Biochemist: What surface of the target does the binder cover?

Structural biologist: The target is the large ribosomal subunit protein uL23 from Nitrososphaeria. The helical minibinder lies across a strand, the loop and helix that follow it, and the nearby C-terminal tail. Every structure and outcome here is computed, so each is a plausible prediction that awaits experiment.

Biochemist: These are the starting sequences.

Target: MSKETTTKAAASAAEPKKEAPKKEANATAAPTISMTAEEATSLIIAPYVTEKTFNQIEKENKLAFIVAEKASKKEIIEAIQILYEAEATEVNTTRTIRGKKAFVRFKAPEGARDLATKLGLV

Binder: DPAEADVLRLLRFILRFIRNFPRQARDRRRRRTAAARRELRIIVRNFALNMPNLLEELGRRIRRARRRRRRRHDDD

How do they meet?

Structural biologist: From the binder's first helix, Phe13 rests against target Val49, Thr50, Glu51 and Phe54, while Gln24 reaches the tail. From the second, Asn46 and Asn50 meet target Pro47. Binder Arg9 and Arg61 form salt bridges with target Glu51, and binder Glu56 with target Arg98.

Biochemist: What does mutating binder Gln24 to Asn do?

Structural biologist: Predicted affinity is about unchanged. The shorter amide keeps the contact with target Gly120 and the hydrogen bond to the Val122 backbone, and adds one to the Gly120 backbone. Binder Arg9 loses target Glu51, perhaps offsetting that gain. We keep the starting sequence as the working design.

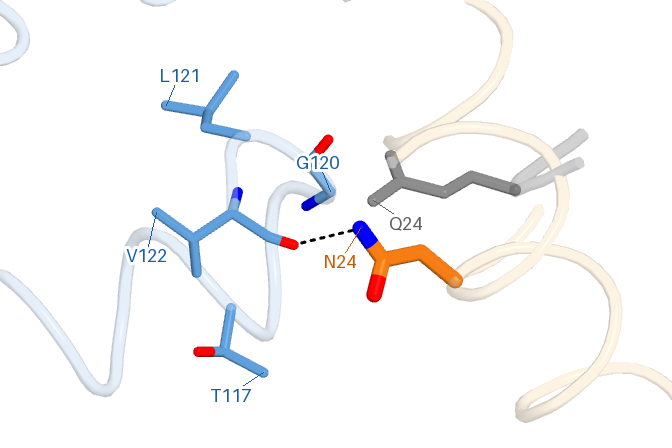
Gln24 to Asn near target Gly120 and Val122, with the old side chain gray, the new one orange and target residues blue. Here and below, any dashes link polar atoms that lie close in one sampled model; some don't hold up in repeat predictions, and the text doesn't count them.

Biochemist: And Phe13 to Trp?

Structural biologist: That is predicted to destabilize the complex. Phe13 fits against target Val49 through Glu51 and Phe54, whereas the Trp variant cannot be placed reliably. The larger ring may not fit that space.

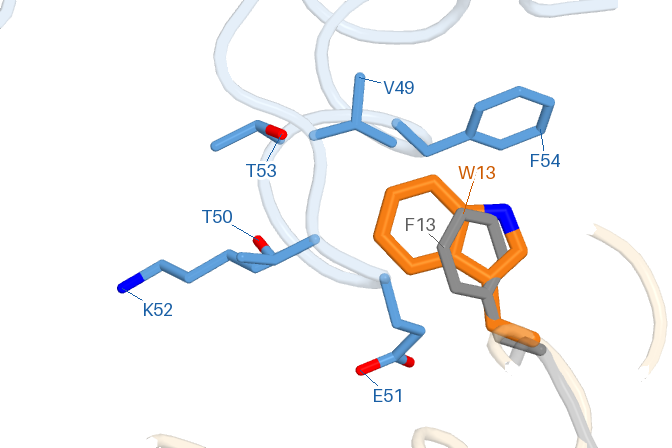
Phe13 to Trp, laid onto the earlier pose, with target Val49 through Phe54.

Biochemist: What about Leu54 to Lys, in the second helix?

Structural biologist: Predicted affinity falls sharply. Leu54 only grazes target Val49 and Thr50, yet with Lys the model finds no convincing arrangement. A charge is probably costly beside this largely nonpolar patch.

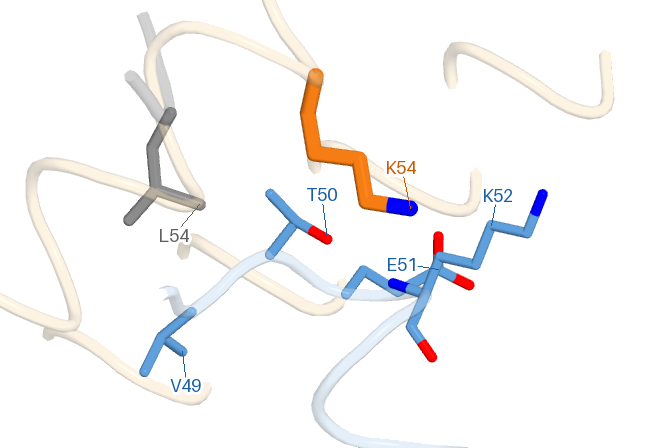
Leu54 to Lys, laid onto the earlier pose, near target Val49 and Thr50.

Biochemist: How does Asn50 to Phe fare?

Structural biologist: It underperforms in silico. Asn50 touches target Val49 and hydrogen-bonds to the backbone of Pro47 and Val49. Phe cannot make those bonds, and its placement is uncertain; the ring may be too bulky here.

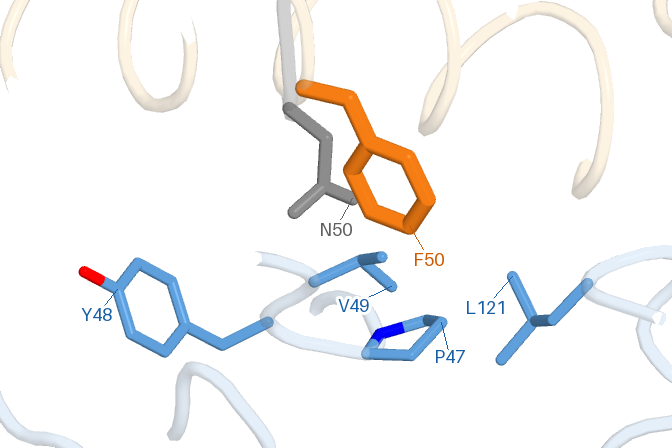
Asn50 to Phe, laid onto the earlier pose, near target Pro47, Tyr48 and Val49.

Biochemist: And Arg28 to Val, in the first helix?

Structural biologist: By the model, it is less likely to bind. Arg28 merely brushes target Thr117 and Lys118, and the variant has no dependable binding mode. Such light contact doesn't explain the loss.

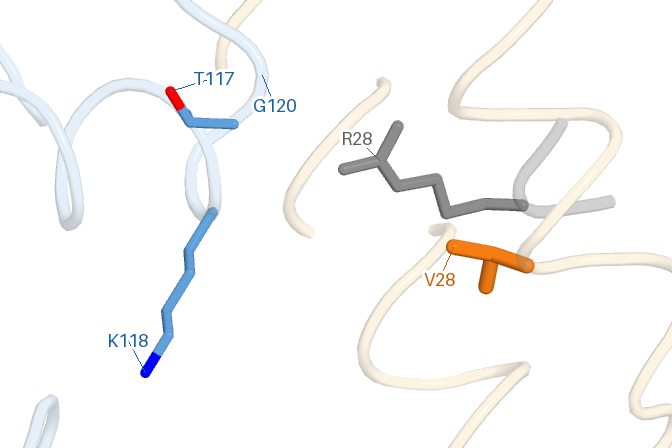
Arg28 to Val near target Thr117, Lys118 and Gly120.

Biochemist: What happens with Ile43 to Val?

Structural biologist: Predicted affinity rises, and this becomes the working design. Ile43 lies against target Gly120, while Val, a carbon smaller, makes no persistent contact. Less bulk might let the tail settle more comfortably, but the contacts don't establish that.

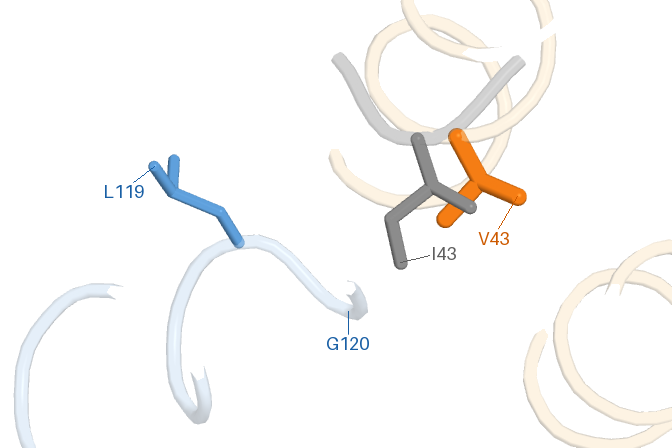
Ile43 to Val beside target Leu119 and Gly120.

Biochemist: With Val43 in place, what does Arg28 to Leu do?

Structural biologist: It is predicted to destabilize the complex severely. Arg28 now just skims target Gly120, and with Leu the binder's position becomes uncertain. Arginine's reach or charge may matter near the tail.

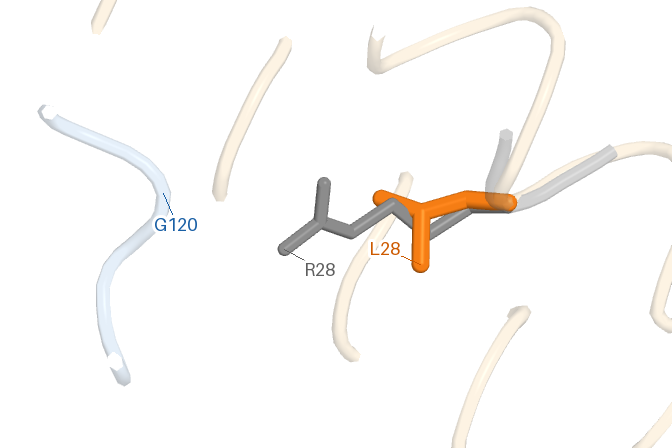
Arg28 to Leu, laid onto the earlier pose, near target Gly120.

Biochemist: And Leu10 to Asp?

Structural biologist: It performs about the same in silico, so Leu stays. Leu10 hardly meets target Glu51. Asp puts a like charge near that glutamate, and binder Arg61 loses its salt bridge there. Both look unfavorable, so the contacts leave the tolerance unexplained.

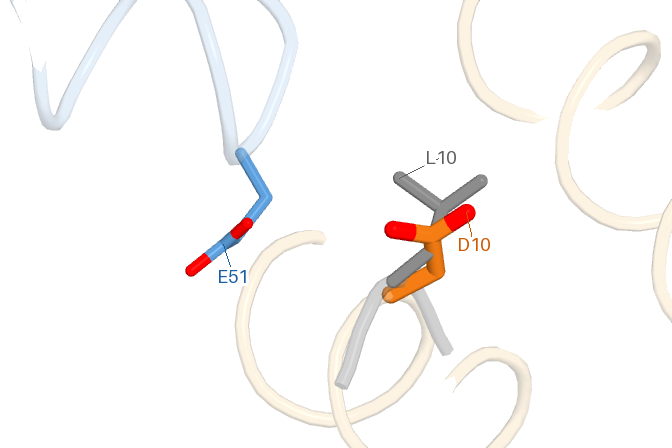
Leu10 to Asp beside target Glu51.

Biochemist: What about Asn50 to Ile?

Structural biologist: Predicted affinity rises sharply, and Ile50 joins Val43 in the working design. The backbone hydrogen bonds give way to nonpolar packing against target Pro47 and Val49. Binder Ile42 also gains contact with target Leu119, and binder Arg60 with target Arg98, while binder Arg45 leaves target Ile45. Given the Phe result, I infer that this site favors a compact hydrophobic group, which also avoids the cost of stripping water from an amide.

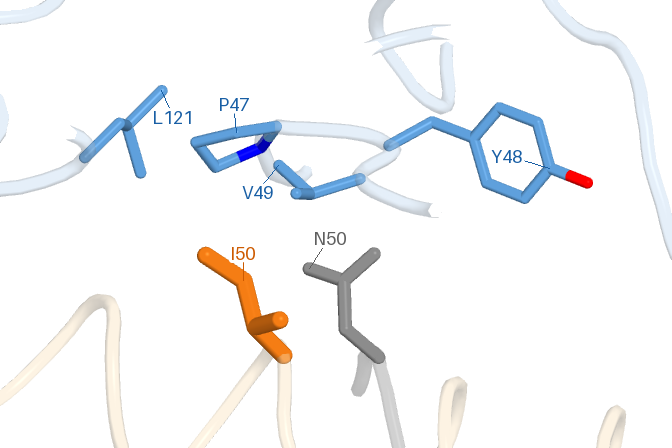
Asn50 to Ile near target Pro47, Tyr48, Val49 and Leu121.

Biochemist: How does Glu39 to Arg compare with that design?

Structural biologist: It underperforms in silico. Glu39 has no lasting target contact, and Arg just reaches target Lys118. Reversing the charge near a lysine may be unfavorable, though the contact is faint.

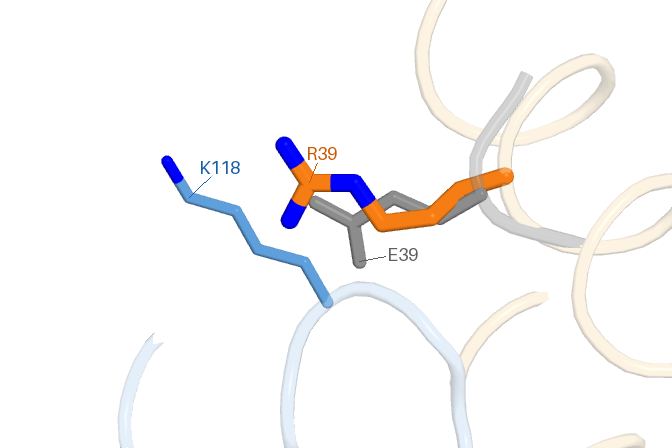
Glu39 to Arg near target Lys118.

Biochemist: And Leu54 to Gln?

Structural biologist: The model makes it much less likely to bind. Leu54 now sits against target Thr50, and the Gln variant finds no reliable placement. Since neutral Gln and charged Lys both fare badly, the likely common cause is the loss of a hydrophobic side chain.

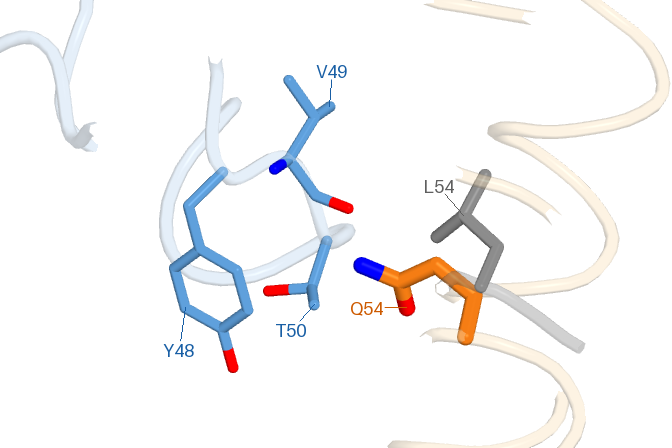
Leu54 to Gln, laid onto the earlier pose, near target Tyr48, Val49 and Thr50.

Biochemist: What does Gln24 to Asn do in this background?

Structural biologist: Here predicted affinity falls. Asn again hydrogen-bonds to the backbone of target Gly120 and Val122, but this time loses Gln's packing against Gly120. That may be the difference: a mutation tolerated in one design can be costly in another.

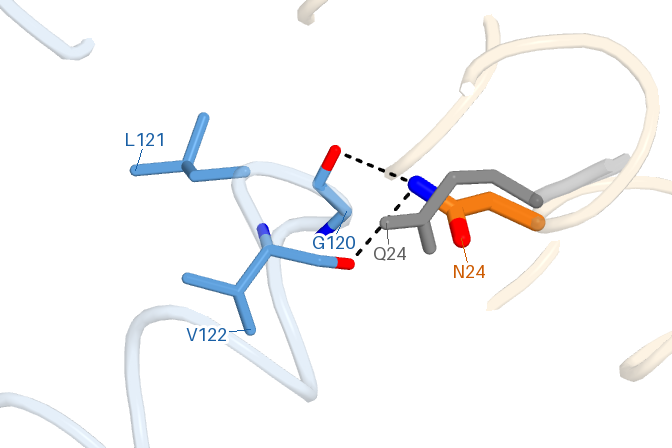
Gln24 to Asn near target Gly120, Leu121 and Val122.

Biochemist: And Arg28 to Leu, now that Ile50 is present?

Structural biologist: It underperforms badly in silico. In the working design, Arg28 hydrogen-bonds to the backbone of target Thr117. Leu cannot, and holds no target contact. Binder Gln24 also loses Gly120 and Val122, suggesting that the grip on the tail loosens.

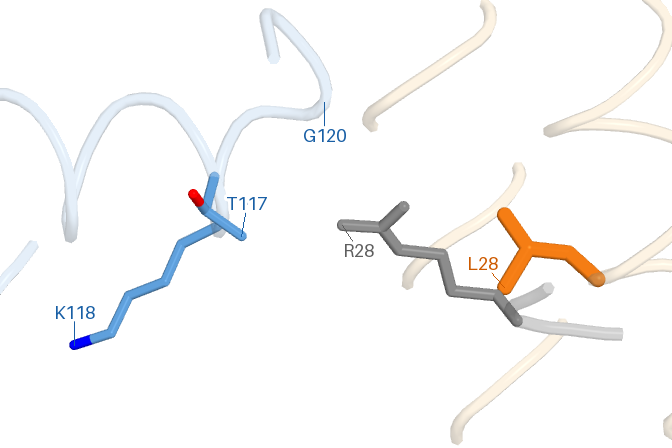
Arg28 to Leu near target Thr117, Lys118 and Gly120.

Biochemist: What about Arg28 to Val here?

Structural biologist: Predicted affinity drops steeply. The Thr117 bond disappears and Val makes no stable contact. Binder Leu10 gains packing and a backbone hydrogen bond with target Glu51, but binder Leu54 leaves target Thr50, Arg60 leaves target Arg98, and Arg61 moves away from target Lys52. The binder seems to shift as a whole.

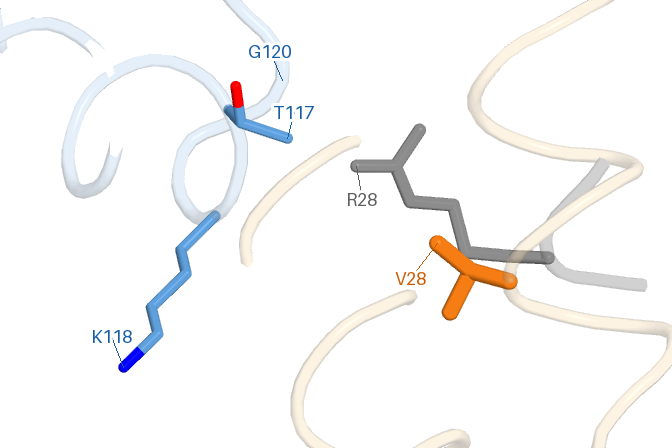
Arg28 to Val beside target Thr117, Lys118 and Gly120.

Biochemist: And Arg28 to Phe?

Structural biologist: That is predicted to destabilize the complex greatly. The ring neither replaces the Thr117 bond nor finds a steady partner, and binder Leu54 and Arg60 lose the same contacts. Size alone apparently cannot stand in for arginine.

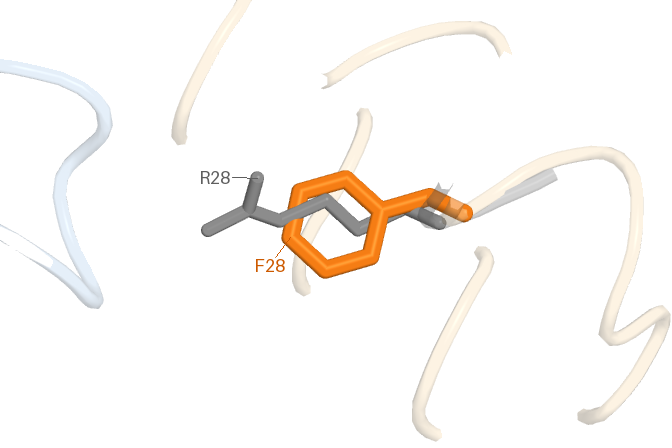
Arg28 to Phe, with the old binder laid onto the new pose and no target residue close enough to draw.

Biochemist: How about Arg28 to Tyr?

Structural biologist: It is far less likely to bind, by the model. Despite its hydroxyl, Tyr doesn't recover the Thr117 bond. Binder Leu10 picks up target Glu51 and binder Phe17 picks up target Leu121, but Leu54 and Arg60 again disengage. Arginine's long, charged hydrogen-bond donor seems to suit this spot. It was favored even before that bond appeared, so the bond is probably only part of the reason.

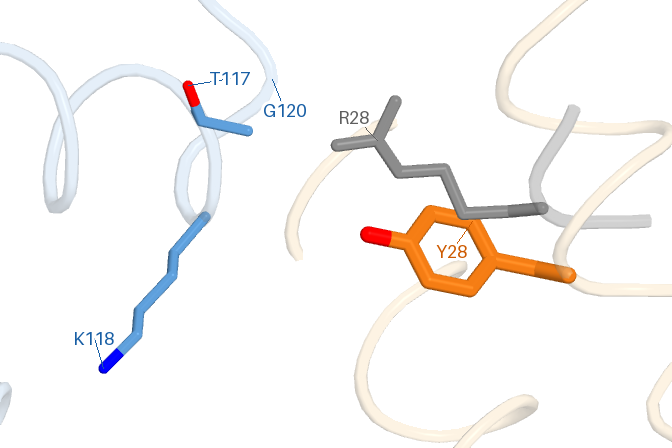
Arg28 to Tyr near target Thr117, Lys118 and Gly120.

Biochemist: What does Arg61 to Met do?

Structural biologist: Predicted affinity falls a long way. Arg61 forms a salt bridge with target Glu51, although it sits near the like charge of Lys52. Met has no lasting contact. Binder Phe17 gains target Leu121, but Leu54 and Arg60 lose their packing. Arg61 may help position the second helix, though the Asp10 variant loses that bridge at little apparent cost.

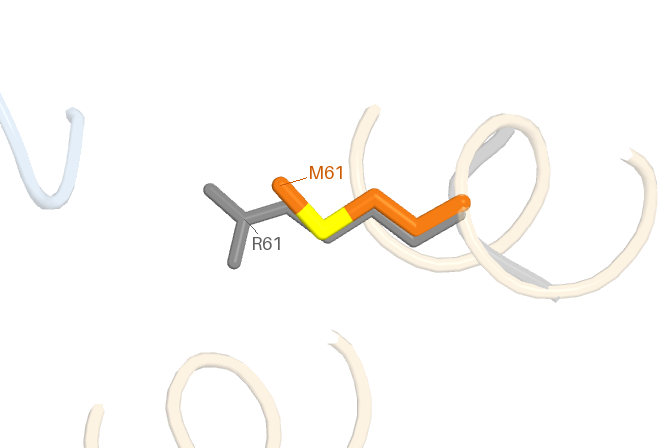
Arg61 to Met, with the old binder laid onto the new pose and no target residue close enough to draw.

Biochemist: And Leu8 to Val?

Structural biologist: Predicted affinity holds about level, and Leu stays. Neither side chain consistently touches the target, which probably explains the indifference.

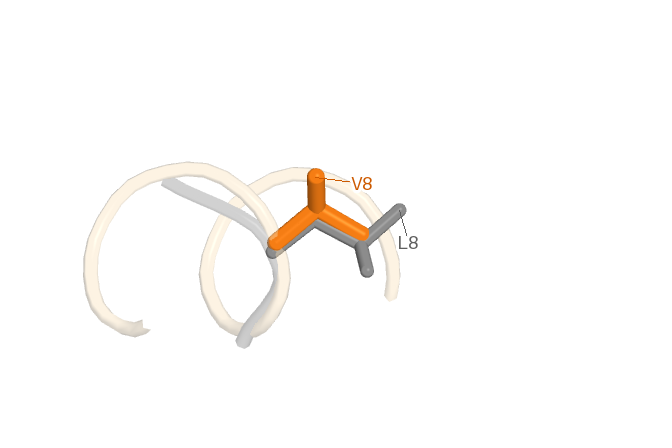
Leu8 to Val, with no target residue close enough to draw.

Biochemist: What about Val44 to Ile?

Structural biologist: It makes little difference in silico, so Val stays. Neither residue engages the target steadily, and the extra carbon seems to be tolerated.

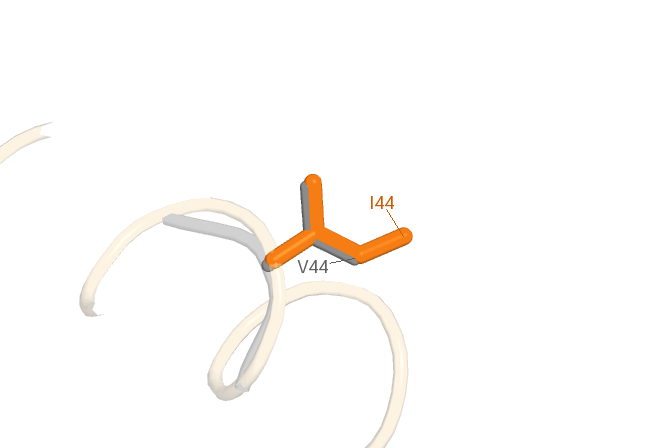
Val44 to Ile, with the old binder laid onto the new pose and no target residue close enough to draw.

Biochemist: Which design comes out best overall?

Structural biologist: The one carrying Ile43 to Val and Asn50 to Ile. It far outperforms the start in silico, with a confidently modelled interface in which Val43 does rest against target Gly120.

Final binder: DPAEADVLRLLRFILRFIRNFPRQARDRRRRRTAAARRELRIVVRNFALIMPNLLEELGRRIRRARRRRRRRHDDD

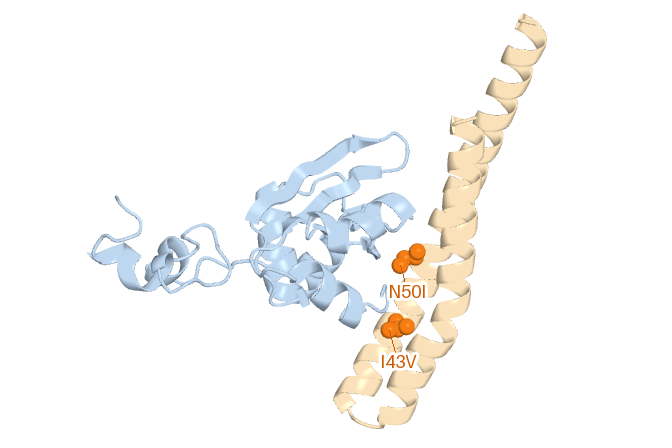
The whole final complex, with the target pale blue, the binder pale orange and side chains that differ from the start as orange spheres.

Biochemist: So what does this target want from a binder?

Structural biologist: The predictions favor hydrophobic side chains of the right size over target Pro47 through Phe54: binder Ile50 on Pro47 and Val49, Leu54 on Thr50, and Phe13 across Val49 through Glu51 and Phe54. Binder Leu49 extends that cover to target Ala46.

At the tail, they favor the small Val43 against target Gly120, with Ile42 on Leu119, and polar side chains that reach the target backbone: binder Gln24 to Val122, Arg28 to Thr117 and Asn46 to Leu119. Binder Arg61 supplies a positive partner for target Glu51.

They disfavor larger rings at binder positions 13 and 50, polar residues at 54, Arg at 39, Met at 61, a shorter amide at 24 in the final background, and aliphatic or aromatic replacements for Arg28. Conservative changes at 8 and 44, away from the interface, offer no predicted gain.